Q: How does a nanobody grip a surface where greasy side chains, which favor burial, lie among charged and polar ones, which need water or a partner? The target is a PTS EIIA type-2 domain-containing protein from Lactobacillaceae.

Target sequence: MITSCRQEDALTELERAVTQQHVIDKPIDQLVDDIKKREQLGSTEIYPGIMMPHINEPYVNQTTVVVTRFTQQAKLLGHSGIRAAIFVLTNGATDALAEFMHLLVDPRPFEYLLDRHHTNADVKNYFIKGGEN

Starting nanobody: QVQLQESGGGLVQPGGSLTLSCAASGYTFYKSSMGWFRQAPGKENEGVAAINGSSIFITYADSVKGRFTISRDNAKDTVYLRMNSLKPEDTAIYYCASMLIPDIYTKDPYYWGQGTQVTVSS

Predicted starting complex, target first:
């Protein structure tokens, strides 16, 4: 599982993480298209101002999570007012993904993520430590 | 062994109400998202509602929004679908399912129940 926290364009951060670790067996454009197709069916907003764009496809080599925070509210995938994105790429259930999703069953991880007193390093450590900060 | 068991289906007149229940066992219920899906005769499976473990994230299909309510009771390992203002087009077999992300458009939930029939007849 890969966790990254940035104040940059969320799709650019996703592409960087995916390419650097060979996460997918298809061109990056295929991943971006599949994310957009899923969003067209309905919003992946999971908490106010936080989207969780996700795919479950055989071309994903390893389950990967990329977390991106915006310095200001932004537009992402046709939705405005977005403050953060949590990209989930998988080819099926894994213990690691189940543990990550377990962190998201209460509002504290989302509130931690949105609190600008936390640096990107703080956020990364929070998710690595299972939310104990 | 994971088991999801739906109950509460039946025959009801248009405009009526039913509450479906889904009892879960064999896994850590409060950690997972749950959903309700339905399949009418001759139609494809359709996501109806989904809820995360804490009930903070809830989503509905447009066709049921305002009429159906998903909820869960983590102390009883049970998820519910309260269906009001039922219409003939709501006639289907209703399935509960376990998933990671509370997404009614997911293709592959982890676990499925066996289904309960809801029939809305004029």
């Amino acid at each position: 599982m890969i966790t990254s926290c940035r104040q940059e364009d969320a799709l650019t951060e996703l592409e960087r993480a995916v390419t650097q670790q060979h996460v997918i067996d298809k061109p990056i454009d295929q991943l971006v298209d599949d994310i957009k197709k899923r969003e067209q069916l309905g919003s992946t907003e999971i908490y106010p101002g936080i989207m969780m764009p996700h795919i479950n496809e055989p071309y994903v080599n390893q389950t990967t999570v990329v977390v991106t925070r915006f310095t200001q509210q932004a537009k992402l995938l046709g939705h405005s007012g977005i403050r953060a994105a949590i990209f989930v790429l998988t080819n099926g259930a894994t213990d690691a993904l189940a543990e990550f999703m377990h962190l998201l069953v209460d509002p504290r991880p989302f509130e931690y993520l949105l609190d600008r007193h936390h640096t990107n390093a703080d956020v990364k450590n929070y998710f690595i430590k299972g939310g104990e900060n | 062994q994971v088991q999801l068991q739906e109950s509460g289906g039946g025959l009801v007149q248009p405009g009526g109400s039913l509450t479906l229940s889904c009892a879960a066992s064999g896994y850590t219920f409060y950690k997972s998202s749950m959903g309700w899906f339905r399949q009418a005769p001759g139609k494809e499976n359709e996501g109806v509602a989904a809820i995360n473990g804490s009930s903070i994230f809830i989503t509905y299909a447009d066709s049921v929004k305002g009429r159906f309510t998903i909820s869960r009771d983590n102390a009883k390992d049970t998820v519910y679908l309260r269906m009001n203002s039922l219409k003939p087009e709501d006639t289907a077999i209703y399935y509960c399912a376990s998933m990671l992300i509370p997404d009614i458009y997911t293709k592959d939930p982890y676990y499925w129940g066996q289904g309960t029939q809801v029939t809305v007849s004029s």

A: It has to match both shape and chemistry. All binding effects described here come from structure prediction, as do the structures, and none from experiment. Numbering runs sequentially along each chain, without an antibody scheme. Each round mutates the best binder so far, the parent.

Q: Should L100Y, in CDR3, be avoided?

A: Not necessarily; it is predicted to be neutral, and the parent stays. Leucine rests against target L97, A98 and M101, while tyrosine keeps only L97. The contacts don't explain why that loss is tolerated.

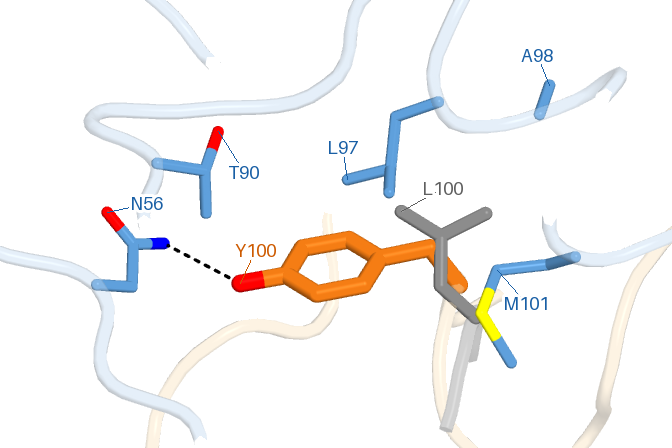
L100Y near target L97, A98 and M101, with the old side chain gray, the new one orange and target residues blue. Throughout, dashed lines are the polar contacts of just the one model drawn; the text counts only contacts that most of the models share.

Q: If F57R went into CDR2, would the complex be more or less stable?

A: Less stable, by prediction. Phenylalanine lies against target I46, whereas the arginine variant cannot be placed reliably. A charge may suit that greasy spot poorly.

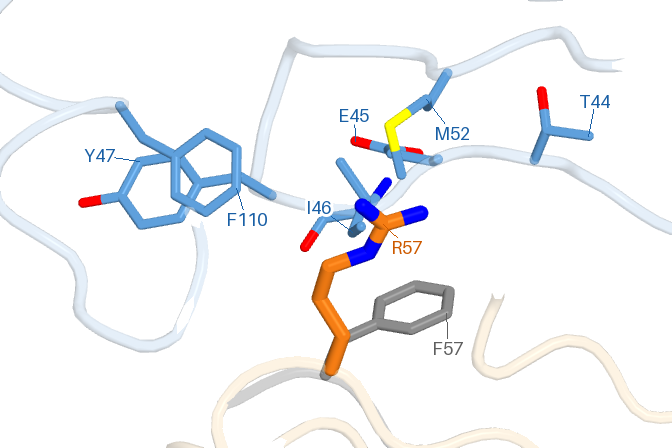
F57R laid onto the parent's pose, near target E45, I46 and Y47.

Q: Is F57A with Y110K enhancing, neutral or detrimental for affinity?

A: Enhancing, as modelled, and both enter the parent. Alanine still meets target I46, so a ring seems unnecessary there. In CDR3, lysine gives up the tyrosine's contact with target A93, which binder L100 picks up. This round cannot apportion the credit.

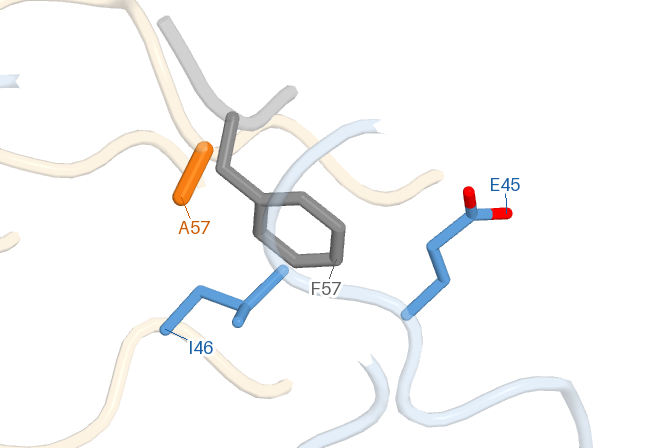
F57A beside target E45 and I46.

Q: Would A57Y with P102F make a stronger or weaker candidate?

A: Weaker, the prediction suggests. Tyrosine keeps target I46. The CDR3 proline only grazes target M101, while phenylalanine presses on it and on M52, H54, V88 and T90. However, the pose shifts, and binder I56, I101 and D103 each lose a contact, so the added bulk may unseat the loops.

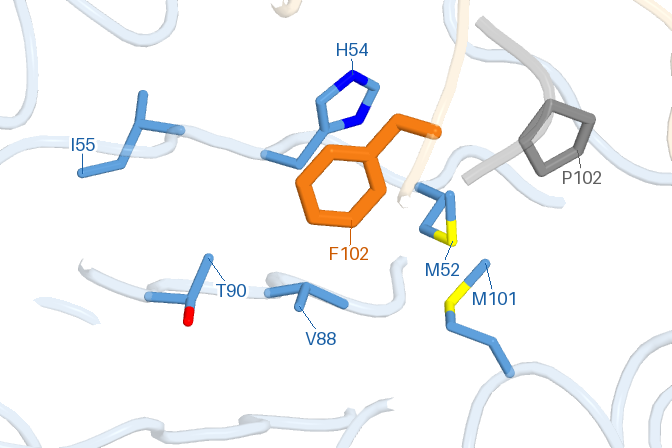
P102F among target M52, H54, V88, T90 and M101.

Q: Does N52D, in CDR2, cost us anything?

A: Yes, predicted binding falls. Both side chains merely skim target L104 and V105. Binder K31 gains a salt bridge to target E99, while binder L100 loses target A93. An unpaired charge beside nonpolar residues may be the cost.

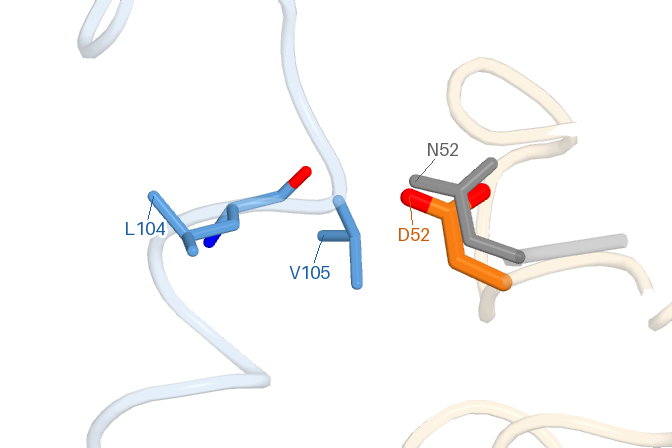
N52D beside target L104 and V105.

Q: What is the impact of S54G, also in CDR2, on binding strength?

A: Computed strength increases greatly, and the mutation joins the parent. Serine touches target V105 and hydrogen-bonds to its backbone, whereas glycine hardly reaches it. Lost contacts don't explain a gain; perhaps glycine's small size or flexibility lets the loop settle.

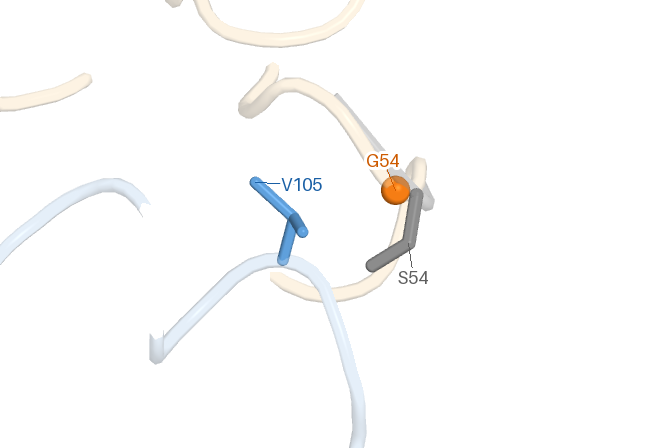
S54G beside target V105.

Q: Should we avoid I56T in the same loop?

A: Yes, predicted binding drops sharply. Isoleucine nestles against target Y47, D106 and P107, while threonine only brushes the area. A smaller, more polar side chain probably leaves this patch underfilled.

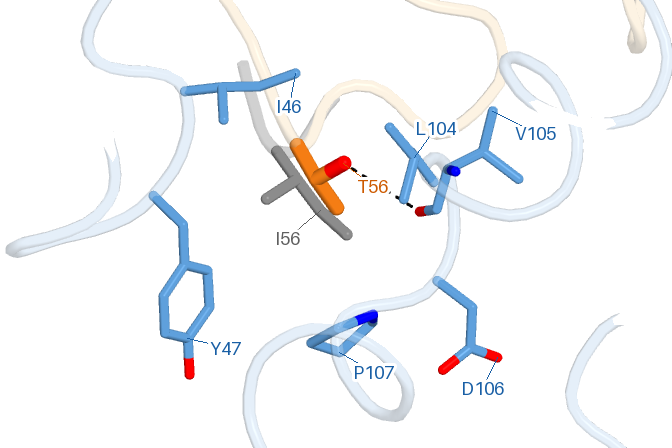
I56T near target Y47, D106 and P107.

Q: With L100F and I101F in CDR3, would the complex be more or less stable?

A: Less stable, as modelled. Binder position 100 trades target A98 for G92, and position 101 adds target M52 and V88 to H54 and M101. The salt bridge from binder K107 to target E57 disappears, perhaps because the rings displace the loop.

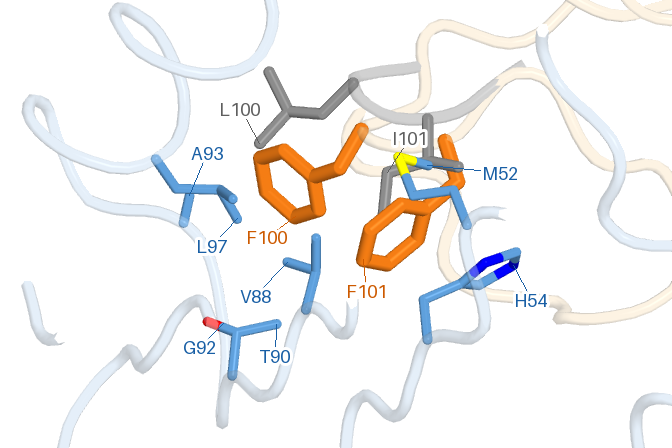
L100F and I101F among target M52, H54, V88, A93 and L97.

Q: How would you classify K31H with I56N?

A: Detrimental to predicted affinity. In CDR1, histidine leans on target H102 just as lysine does. Asparagine turns the isoleucine's hold on target Y47, D106 and P107 into glancing contacts, making it the likelier cause, though the pair cannot prove that.

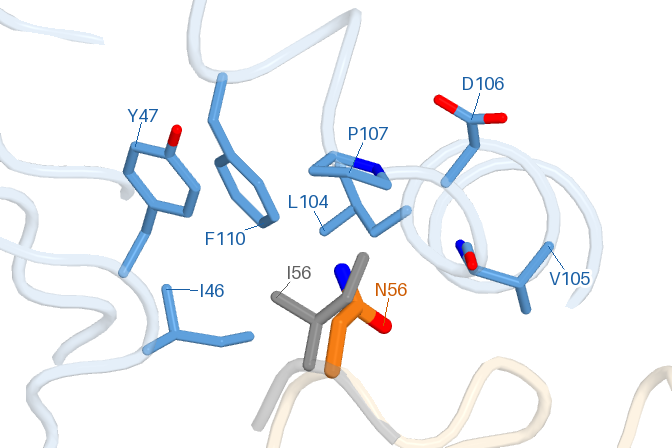
I56N near target Y47, D106, P107 and F110.

Q: Would the I101Y variant be a stronger or weaker candidate?

A: Weaker, it seems from the prediction. Tyrosine adds target M52 and V88, but binder L100 loses target A93 and binder K107 loses its salt bridge. A ring here appears to gain contacts at its neighbors' expense.

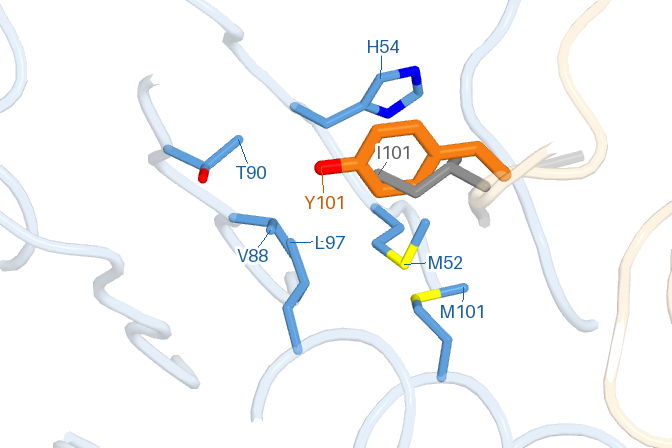
I101Y among target M52, H54, V88 and M101.

Q: Is there a cost to S55G with I101F?

A: Yes, a large loss of computed binding. Binder position 55 makes no lasting contact either way. Phenylalanine adds target M52, V88 and T90, while binder L100 slips off target A98. Crowding is again plausible, although glycine could also loosen CDR2.

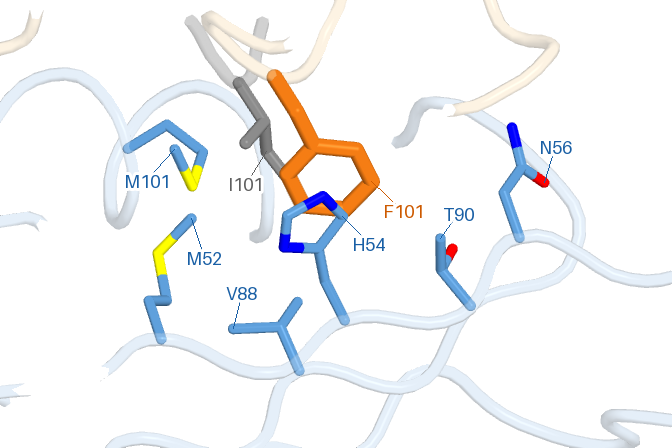
I101F among target M52, H54, V88, T90 and M101.

Q: What do I101F and Y105M together do to binding strength?

A: It decreases steeply in the model. The new ring again reaches target M52 and V88. Methionine stays against target R38 and L41 but lacks the tyrosine's hydrogen bond to the L41 backbone. Binder L100 also loses target L97 and A98. Either mutation could contribute.

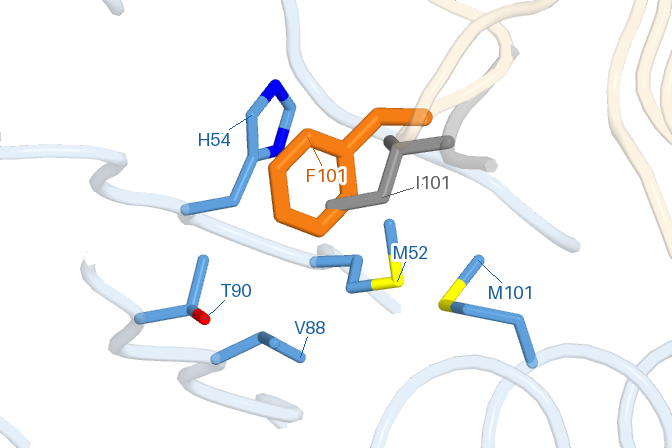
I101F near target M52, H54, V88 and M101.

Q: Should I56N on its own be avoided?

A: Yes, expected binding plunges. Asparagine hydrogen-bonds to the backbone of target L104 but gives up Y47, D106 and P107. That bond apparently cannot repay the lost packing.

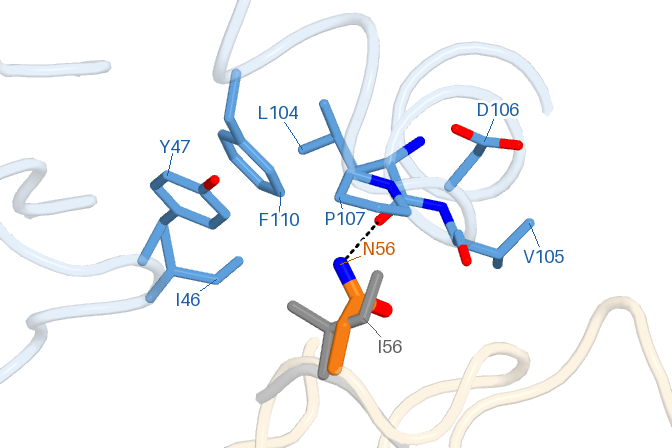
I56N near target Y47, L104, D106 and P107.

Q: If G54S and I56L went in, how stable would the complex be?

A: Far less stable, by prediction. Serine regains its hydrogen bond to target V105, while leucine keeps only target P107. Because this undoes a large earlier gain, leucine cannot be assigned the blame alone.

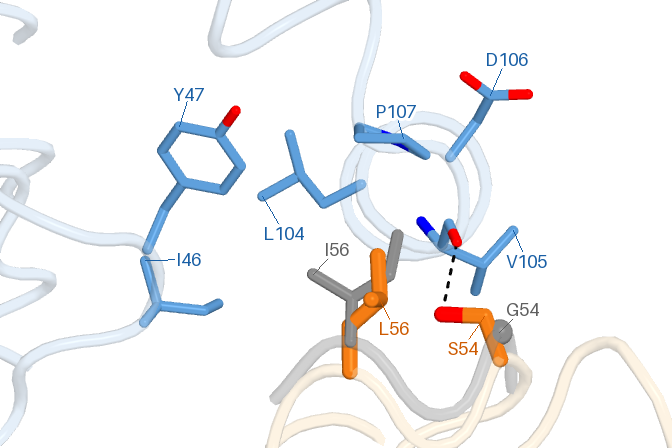
G54S and I56L near target Y47, V105, D106 and P107.

Q: Classify I56F: enhancing, neutral or detrimental?

A: Enhancing, as computed, and it enters the parent. Phenylalanine retains target Y47, D106 and P107 and adds V105 and F110. A broad nonpolar ring probably covers this largely hydrophobic patch more fully than isoleucine.

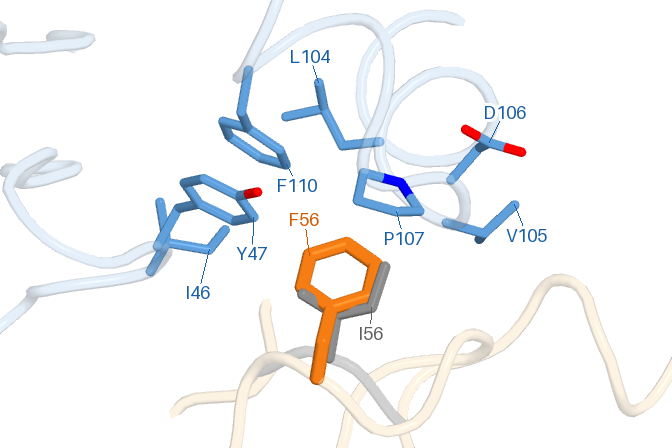
I56F among target Y47, V105, D106, P107 and F110.

Q: Would K110Y give a stronger or weaker candidate?

A: Neither; it is predicted to be about equivalent, so lysine stays. Tyrosine restores a contact with target A93, where lysine has no regular partner. This hints that F57A drives the earlier paired gain, though the parent has since changed.

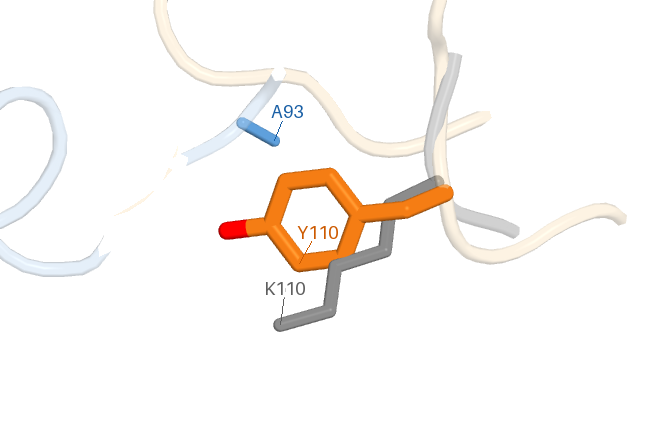
K110Y beside target A93.

Q: Does D103L, in CDR3, cost any binding?

A: Yes, a great deal is predicted to be lost. Aspartate forms a salt bridge with target R38 and a hydrogen bond to target H54. Leucine touches target T44, I46 and H54 but can make neither bond, and binder Y105 loses its hydrogen bond too. This spot seems to need a polar partner.

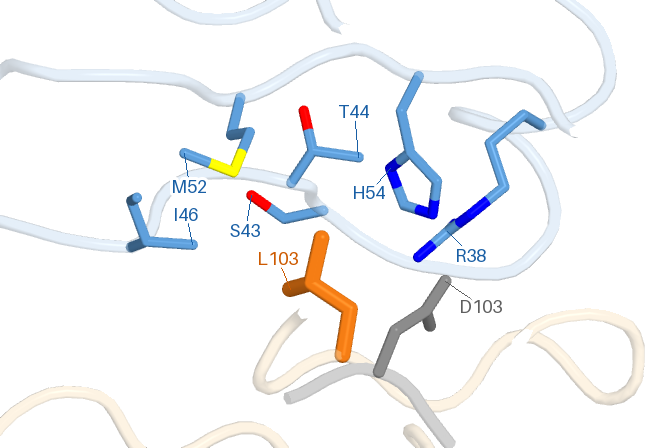
D103L near target R38, T44, I46 and H54.

Q: Identify the impact of L100S with I101L.

A: Modelled binding strength decreases. Serine keeps target L97 but loses A93 and A98, and the new leucine misses target M52. Binder Y105 and K107 also lose their hydrogen bond and salt bridge, respectively. Looser packing may unsettle CDR3, but neither mutation is isolated.

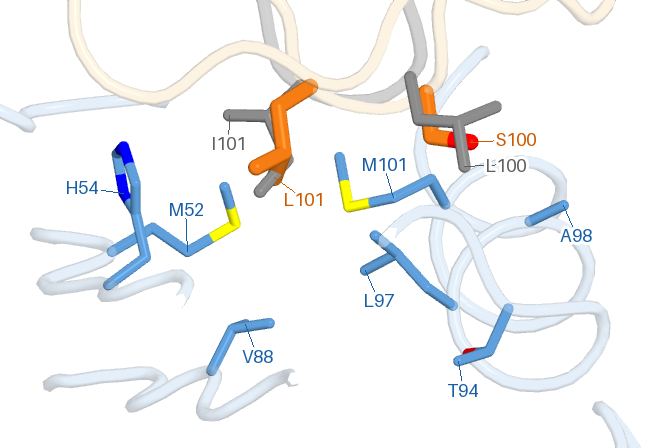
L100S and I101L near target M52, H54, L97, A98 and M101.

Q: Which design ranks best overall?

A: The one carrying S54G, I56F, F57A and Y110K. It ranks far above the start, and its interface is predicted with confidence.

Final sequence: QVQLQESGGGLVQPGGSLTLSCAASGYTFYKSSMGWFRQAPGKENEGVAAINGGSFAITYADSVKGRFTISRDNAKDTVYLRMNSLKPEDTAIYYCASMLIPDIYTKDPKYWGQGTQVTVSS

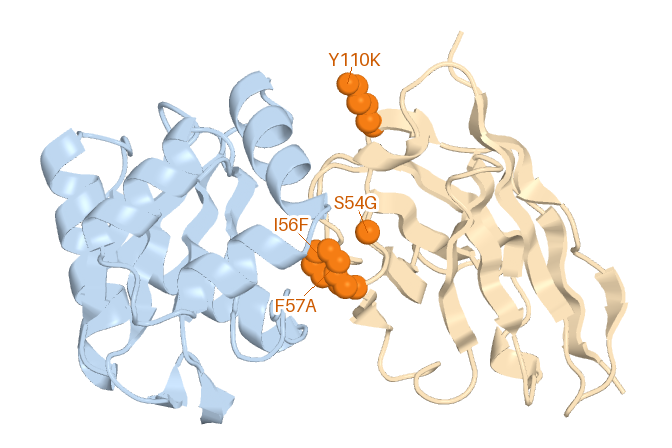
The whole final complex, with the target pale blue, the binder pale orange and side chains that differ from the start as orange spheres.

Q: What does this target want from a binder?

A: In CDR2, the predictions favor glycine at 54, phenylalanine at 56 against the target patch around Y47, P107 and F110, and a small alanine at 57 beside target I46.

In CDR3, they favor aliphatic packing from L100 and I101, although tyrosine is tolerated at 100. Polar anchors complete the interface: binder D103 pairs with target R38 and H54, binder Y105 with the backbone of target L41, and binder K107 with target E57. Binder position 110 accepts lysine or tyrosine.

The predictions disfavor aspartate at binder position 52, small polar residues at 56, arginine at 57, aromatic rings at 101 and leucine in place of the charge at 103. Extra contacts appear to help when they leave the neighboring ones intact.